The target is a DUF2442 domain-containing protein from Cytophagales, a member of a family named for having no assigned function, and the chain used here may be one domain of a longer protein. Every structure and every outcome described here is computed, not measured, so any of the predicted effects on binding could be mistaken.

Target sequence: MKTTASGQVSGPITTRKKAKTQRPLVSAQPTLHGVQVDSEHVQFDLSDGRSVRFPLTWSTRLMAASPEQRQQFTFTPYNVFWDDIDEIIGVENALYGNKLYL

The site has three regions. One is a strongly basic loop, R16 to K20, followed by a more hydrophobic stretch from P24 to Q29. The second is a patch of strand residues, including T74, N79, F81 and I88, with Y78 beside them. The third is a short helix bearing E92, N93 and Y96, which leads into a tail that ends in L100 and L102. The site therefore offers positive charge at one end, and a mixture of polar, acidic and greasy surface at the other.

The binder is a 91-residue minibinder made of three helices.

Starting design: MSEEELKELIASYIKKDIKGNIKSALSYLSFYLGNPRFDQLFLSNAREFIYIAELYLDLLEEAGVDISEVEKMFEELLEVMDEIEEKIEAQ

A model of the two together, with the target as the first chain:
Amino acid sequence: MKTTASGQVSGPITTRKKAKTQRPLVSAQPTLHGVQVDSEHVQFDLSDGRSVRFPLTWSTRLMAASPEQRQQFTFTPYNVFWDDIDEIIGVENALYGNKLYL
Amino acid sequence: MSEEELKELIASYIKKDIKGNIKSALSYLSFYLGNPRFDQLFLSNAREFIYIAELYLDLLEEAGVDISEVEKMFEELLEVMDEIEEKIEAQ
């Protein structure tokens, strides 16, 4: 869990392409407090008190996975990772997406 | 576990998080383009994930971690973002 931003001392100049966008001033999506997976659905329990369920059929990789593989996940506040099947599903997918985007 | 093994483990988790943030940004850009009204909330959210991914990339780079894979993914994301911003400016 990453709960605190820390200040950074200015580092070396990098040559990497930099984002043009300033830090956003508005926008917060709720964060993941829990994830449950069963034979038909994935459920996200969110920081704003909602629980959102979406069907496994939204993900071809989850549908093809064994029950054991479906249970092998970790998550951050923003995304769920099924490393063994190379699947990542975010809070935004549960809130706004559908199978056309998974 | 050695200090080097611990550094590699931590770096692998941060790289995974970077990939997640890039994926979330791309998702929001897709939602923006698919929305008939080009909803600015989706664009704002994509920018937030780009910002977060960049912070972590800067951290790993300062720490001397090889970031070549995630850096390429991030540069591809920024190219998509640039194209969208160009379209916005052309209106």

In the starting model, helix 1 lies against the strands and the target's short helix, with K16, K23, S24, S27, Y28 and F31 making the contacts. Helix 2 crosses the middle with F42, N45 and F49, then reaches the basic loop with E54, D58 and E61. Helix 3 adds E71, L78 and D82 at that same loop. This is the first working design.

The first change is S to Y at position 24, in the middle of helix 1. The mutant is predicted to bind far more weakly, and the working design stays. S24 hydrogen-bonds to the target's N79 and E92, whereas the model finds no reliable placement for Y24. The likely reason is size: a large aromatic ring replaces a very small side chain.

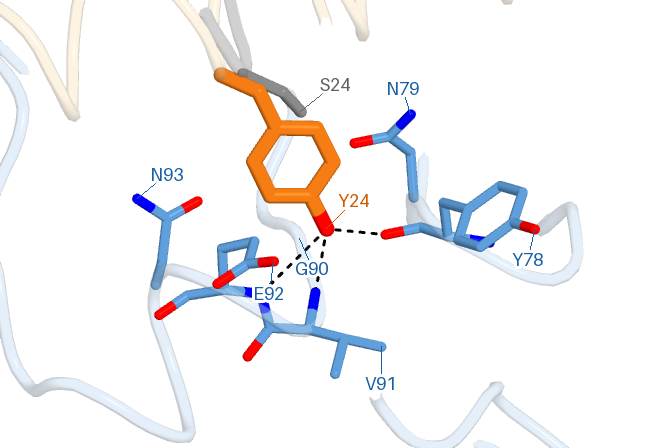
S to Y at position 24, near the target's N79, E92 and N93, with the old side chain in gray, the new one in orange and the target's residues in blue. Only one of the repeated predictions is pictured each time, with dashes for its possible hydrogen bonds; a bond that most other predictions lack is treated as absent in the text.

The next mutant carries F to Y at position 49 on helix 2 and D to E at position 82 on helix 3. It is a poorer predicted binder than the working design, which is kept. F49 rests against the target's Q29 and Y78; Y49 instead hydrogen-bonds to Q29. E82 keeps the salt bridge that D82 makes with the target's K17. Small new contacts appear from the binder's R47 to P24 and from its L57 to R16, but they don't offset the loss. With two changes together, neither can be blamed yet.

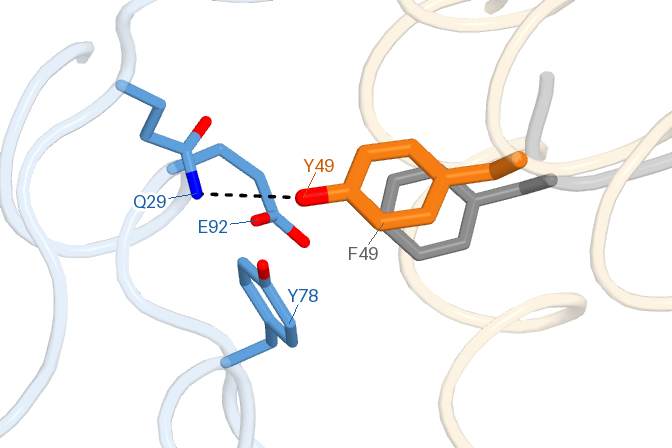
F to Y at position 49, beside the target's Q29 and Y78.

Two changes on helix 2 follow: L to Y at position 41 and S to I at position 44. The modelled interface comes out about as good as before, so the working design stands. L41 only grazes the target's Y96, while Y41 lies against it and hydrogen-bonds to it. Position 44 has marginal contact either way, S44 with V26 and S27, I44 with P24 and V26. The contacts don't show why the firmer hold on Y96 brings no predicted gain.

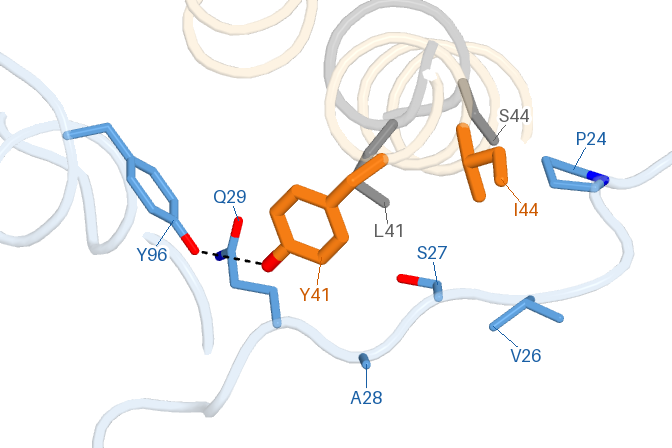
L to Y at position 41 and S to I at position 44, near the target's Y96, P24 and V26.

Helix 1 is next, with G to Y at position 20 and S to L at position 24. This mutant is predicted to bind far more weakly, and it is dropped. G20 sits close to the target's N79, F81 and I88 with little contact, and S24 holds N79 and E92; neither replacement settles into a dependable position. Both changes add bulk where the helix runs close to the target, which probably matters, though the pair can't be separated.

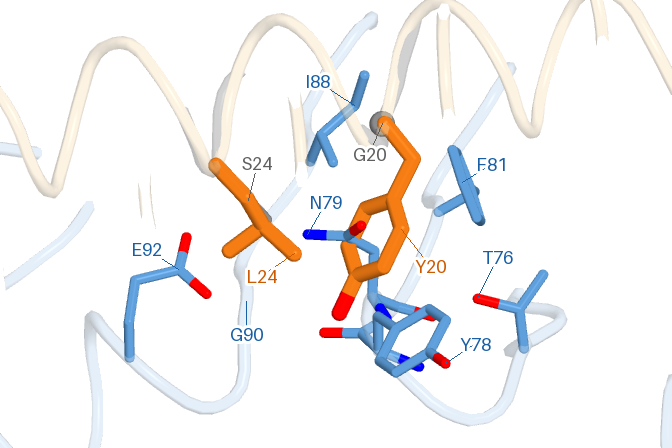
G to Y at position 20 and S to L at position 24, with the mutant laid onto the earlier pose near the target's N79, I88 and E92.

Now K becomes P at position 23 on helix 1, along with Y to V at position 51 on helix 2. The modelled interface deteriorates badly, and the working design remains. K23 touches the target's I88, and its side chain hydrogen-bonds to the backbone of I88 and to N93. Y51 merely brushes P24. In the mutant neither residue has a trustworthy placement. Proline is a poor fit for the middle of a helix, so P23 is the likelier culprit, but the pairing leaves that unproven.

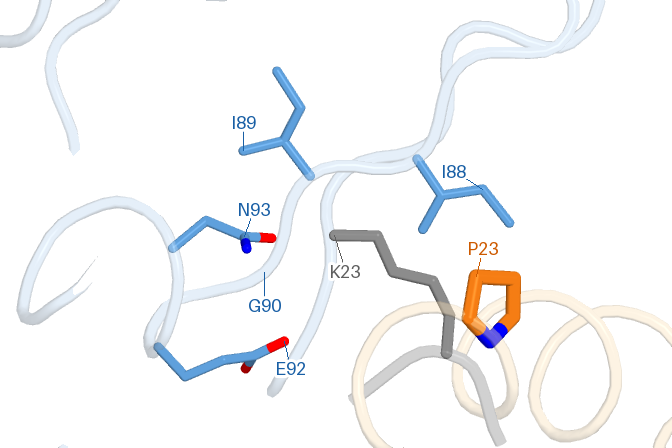
K to P at position 23, with the mutant laid onto the earlier pose near the target's I88 and N93.

The next change is F to Y at position 49, this time alone. Again the mutant is a poorer predicted binder, and it isn't carried forward. Y49 still lies against the target's Q29 and Y78 and adds a hydrogen bond to Q29, while the binder's K23 loses its hydrogen bond to N93. So this change is enough by itself to lower the prediction. A plausible reason is that the added hydroxyl brings polarity to a spot that suits a plain aromatic ring.

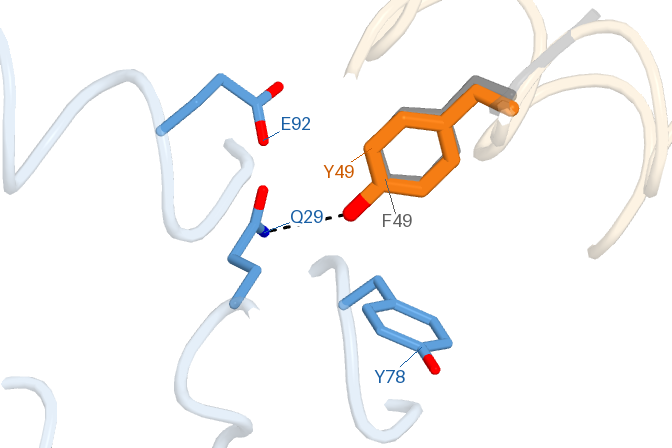
F to Y at position 49 as a single change, beside the target's Q29 and Y78.

At the basic loop, E becomes N at position 54 on helix 2 and E becomes I at position 79 on helix 3. The mutant is predicted to bind about as tightly as the working design, which stays in place. The side chain of E54 hydrogen-bonds to the backbone of the target's A19; that of N54 bonds instead to R16 and to the backbone of K17. E79 has only slight contact with K17, and I79 has none that lasts. K23 picks up contacts with N79 and E92, while F31 loses G97. One set of polar contacts seems to stand in for another.

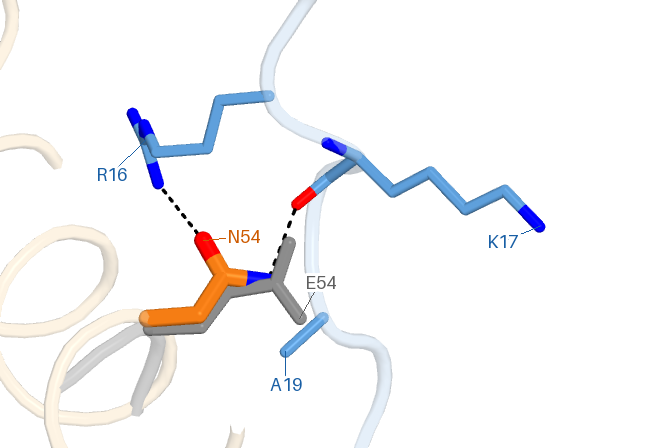
E to N at position 54, with the old binder laid onto the new pose near the target's R16, K17 and A19.

Two changes come next: S to N at position 27 on helix 1, and N to S at position 35 in the loop after it. This mutant is predicted to bind more tightly and becomes the working design. S27 only rests against the target's E92; N27 keeps that contact and hydrogen-bonds to both E92 and N93. Position 35 has no steady contact before or after. K23 loses its bond to N93. The longer polar side chain at 27 probably accounts for the gain, though N35S hasn't been tested apart from it.

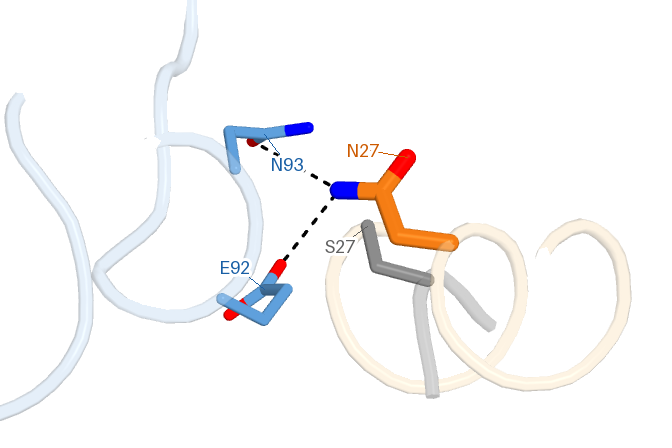
S to N at position 27, facing the target's E92 and N93.

On this new basis, E becomes F at position 48 on helix 2. The modelled interface improves, and the change is kept. E48 lies against the target's P24, while F48 reaches S27 and Y78. Nearby, the binder's N45 gains a hydrogen bond to the backbone of A28 and I52 touches Y78, at the cost of Y51's contact with R23. An aromatic ring likely suits this partly hydrophobic surface better than a charged side chain does.

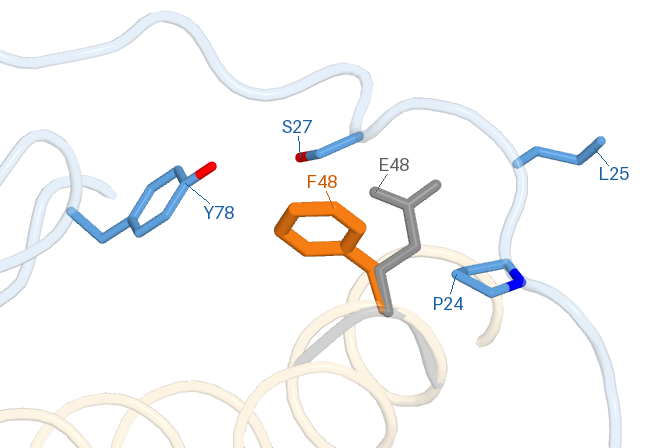
E to F at position 48, with the old binder laid onto the new pose near the target's P24, S27 and Y78.

F to Y at position 49 returns, now joined by L to Q at position 57, also on helix 2. The mutant is predicted to bind more weakly, so the working design is unchanged. Y49 hydrogen-bonds to the target's Q29 and stays against Y78. L57 has only a marginal touch on R16, and Q57 has no lasting contact. I52 also loses Y78, and E54 loses its packing on A19. The result agrees with the earlier tests of Y49, though L57Q may contribute.

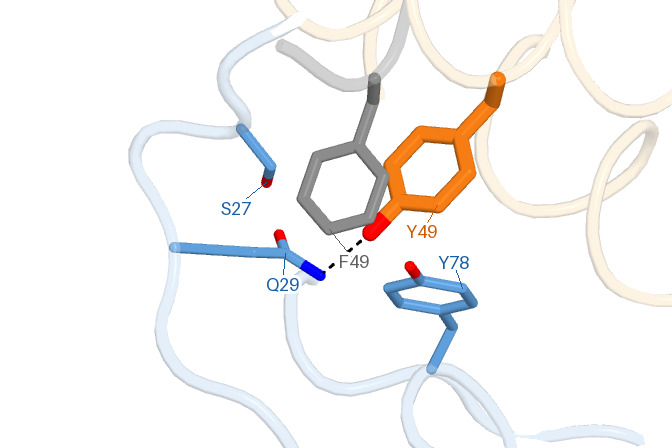
F to Y at position 49, in the company of the target's S27, Q29 and Y78.

Back on helix 1, K becomes R at position 19. The mutant is about level with the working design in predicted binding, and isn't adopted. K19 makes marginal contact with the target's I88, while R19 forms a salt bridge with D86. Elsewhere, L41 lets go of A28 and E75 of K17. The new charge pair may simply be balanced by these small losses.

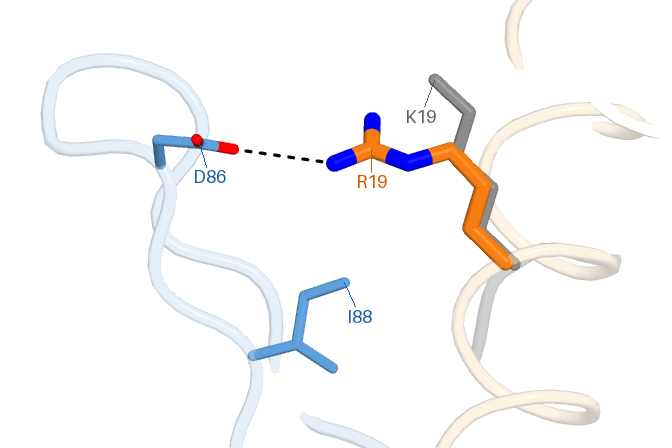
K to R at position 19, near the target's D86 and I88.

The next pair is F to Y at position 42 on helix 2 and F to L at position 74 on helix 3. The mutant is a poorer predicted binder, and the working design holds. Both F42 and Y42 lie against the target's Y96. F74 has slight contact with R16, K17 and A19, which L74 gives up; E75 also loses K17, while L57 gains R16. The contacts don't settle which change does the harm.

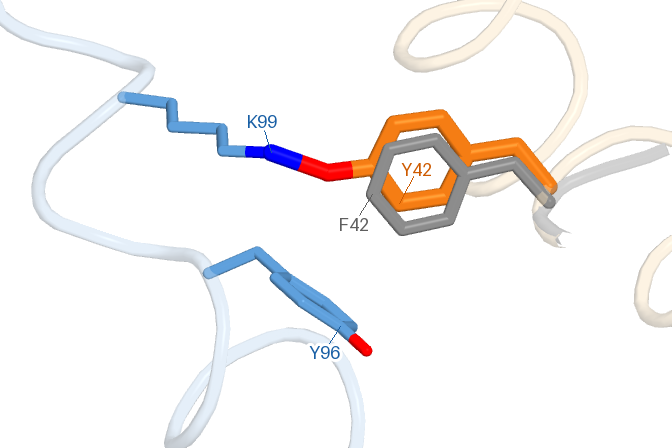
F to Y at position 42, against the target's Y96 with K99 nearby.

At the end of helix 1, G becomes N at position 34, alone. Predicted binding is essentially unchanged, and the working design stays. Neither G34 nor N34 makes steady contact with the target, which fits the flat result.

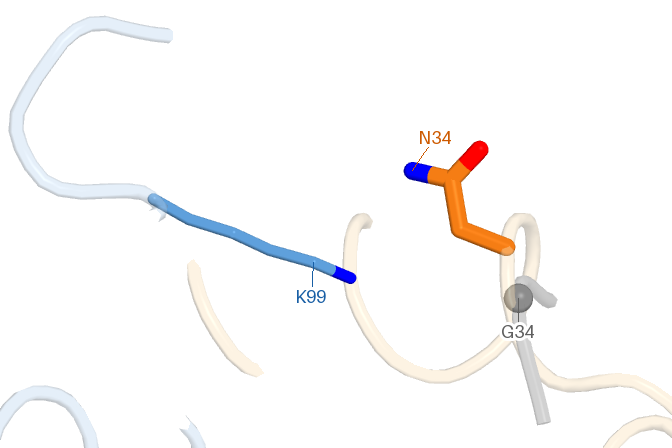
G to N at position 34, with the target's K99 nearby.

Then F becomes Y at position 48 on helix 2, and L becomes E at position 78 on helix 3. The mutant is predicted to bind about as well as the working design, which is retained. Y48 touches the target's L25 and V26 as well as S27 and Y78, and hydrogen-bonds to Y78. L78 rests on K17, K18 and A19, whereas E78 scarcely meets K17. The binder shifts in its pose, and E54 loses A19 while D58 loses K18. Gains around 48 may offset losses at the basic loop, but the two changes aren't separated.

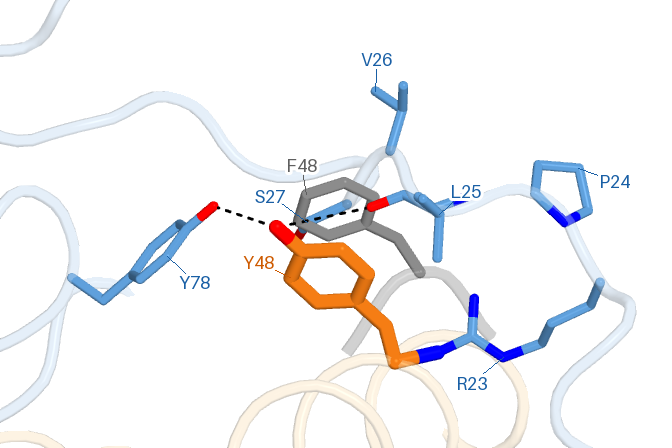
F to Y at position 48, near the target's L25, V26, S27 and Y78.

The following mutant has K to V at position 23 and G to N at position 34, both on helix 1. It is a better predicted binder and becomes the working design. K23 makes a salt bridge with the target's E87, and its side chain hydrogen-bonds to the backbone of I88 as well as touching that residue. V23 keeps only the contact with I88. N34 now meets L100, S30 reaches L102, and the backbone of G20 hydrogen-bonds to N79; K16, L41 and I52 each lose a contact. Since N34 alone changes nothing on the same design, V23 looks important, either directly or in combination. A small hydrophobic side chain is a natural match for I88.

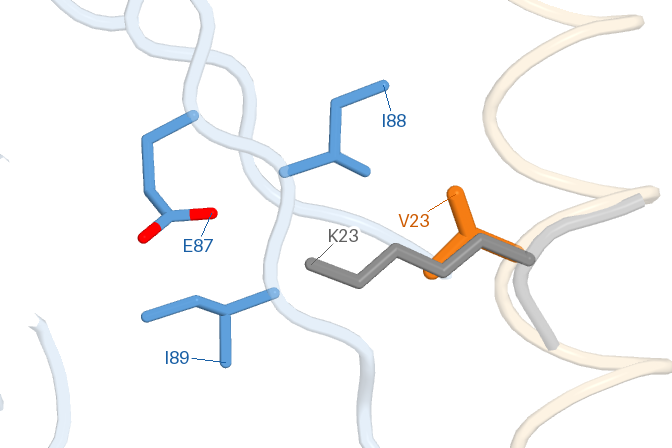
K to V at position 23, beside the target's E87 and I88.

At the basic loop again, E becomes Q at position 61 on helix 2 and F becomes L at position 74 on helix 3. Predicted binding holds steady, with no reason to replace the working design. E61 forms a salt bridge with the target's R16, which the uncharged Q61 can't do. L74 gives up slight contacts with R16 and K17. D58 also loses its salt bridge with R16, D82 its salt bridge with K17, and L78 its contact with K17. The contacts don't explain why so much loss costs so little.

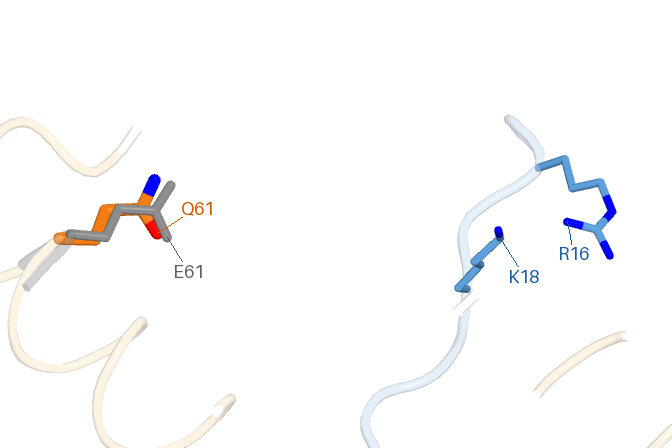
E to Q at position 61, near the target's R16 and K18.

Two neighboring turns of helix 2 change next: D to E at position 58 and E to K at position 61. The mutant again is predicted to bind about as tightly as the working design, which stays. D58 has salt bridges with the target's R16 and K18, and E61 has one with R16; E58 and K61 have no steady contact. The pose shifts, and helix 3 loses its hold on K17 through L78 and D82. K61 probably repels the basic loop, yet the overall prediction barely responds.

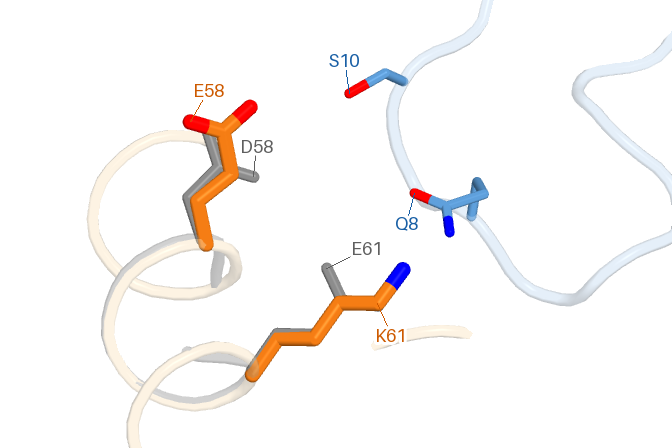
D to E at position 58 and E to K at position 61, with the old binder laid onto the new pose near the target's Q8 and S10.

The last mutant combines S to K at position 24 on helix 1 with I to Y at position 50 on helix 2. It is predicted to bind far more weakly and is set aside. S24 hydrogen-bonds to the target's N79 and E92; K24 touches both and forms a salt bridge with E92. I50 barely reaches A19, and Y50 makes no steady contact. The pose shifts, costing G20's backbone bond to N79, N34's contact with L100 and F48's with S27. The larger side chain at 24 may force that shift, though Y50 could share the blame.

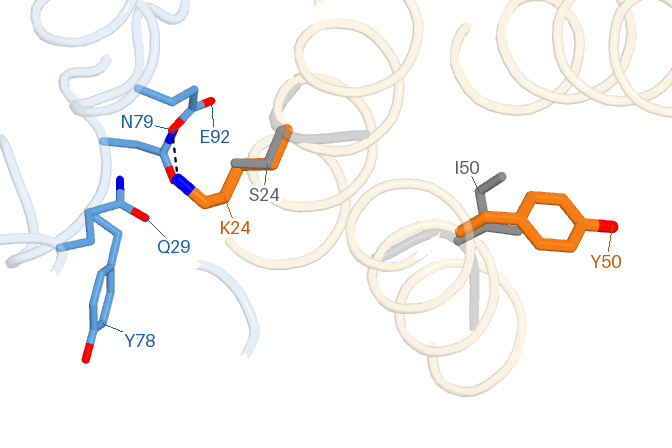
S to K at position 24 and I to Y at position 50, near the target's N79 and E92.

The best design overall is therefore the one carrying N27, S35, F48, V23 and N34. It is predicted to bind far more tightly than the starting design, with a confidently modelled interface.

Final design: MSEEELKELIASYIKKDIKGNIVSALNYLSFYLNSPRFDQLFLSNARFFIYIAELYLDLLEEAGVDISEVEKMFEELLEVMDEIEEKIEAQ

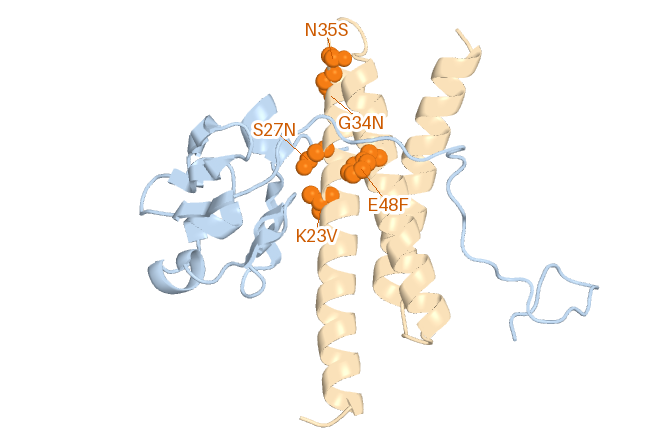
The whole final complex, with the target in pale blue, the binder in pale orange and the side chains that differ from the start as orange spheres.

What this target wants, as far as the predictions go, is a close fit from helix 1, aromatic rings from helix 2 and only loosely specified charge at the basic loop. On helix 1, the predictions favor keeping serine at 24, where it bonds to the target's N79 and E92. Y, L and K there all accompany large predicted losses, and Y does so alone, so bulk is best avoided even when it brings a matching charge. Position 23 favors a small hydrophobic side chain against I88, and proline there is a poor bet. Position 27 favors asparagine, which can reach E92 and N93, with the small doubt left by its partner change at 35.

On helix 2, position 48 favors an aromatic ring over glutamate, facing S27 and Y78; tyrosine may serve as well as phenylalanine, though it has been tried only alongside L78E. Position 49 is stricter. Phenylalanine is favored against Q29 and Y78, and tyrosine lowers the prediction every time, even when it gains a hydrogen bond. Phenylalanine at 42, against Y96, is also the safer choice, although the evidence there comes from a paired change.

The basic loop, R16 to K20, naturally suits acidic partners, and the final design meets it with E54, D58, E61 and D82. Yet changes at 54, 58 and 61 leave the prediction about level, so these positions look more forgiving than the salt bridges suggest. The predictions favor spending new changes on the fit around N79, I88, E92 and Y78 before adding more charge at the loop, and they warn against counting a new contact as a gain in itself.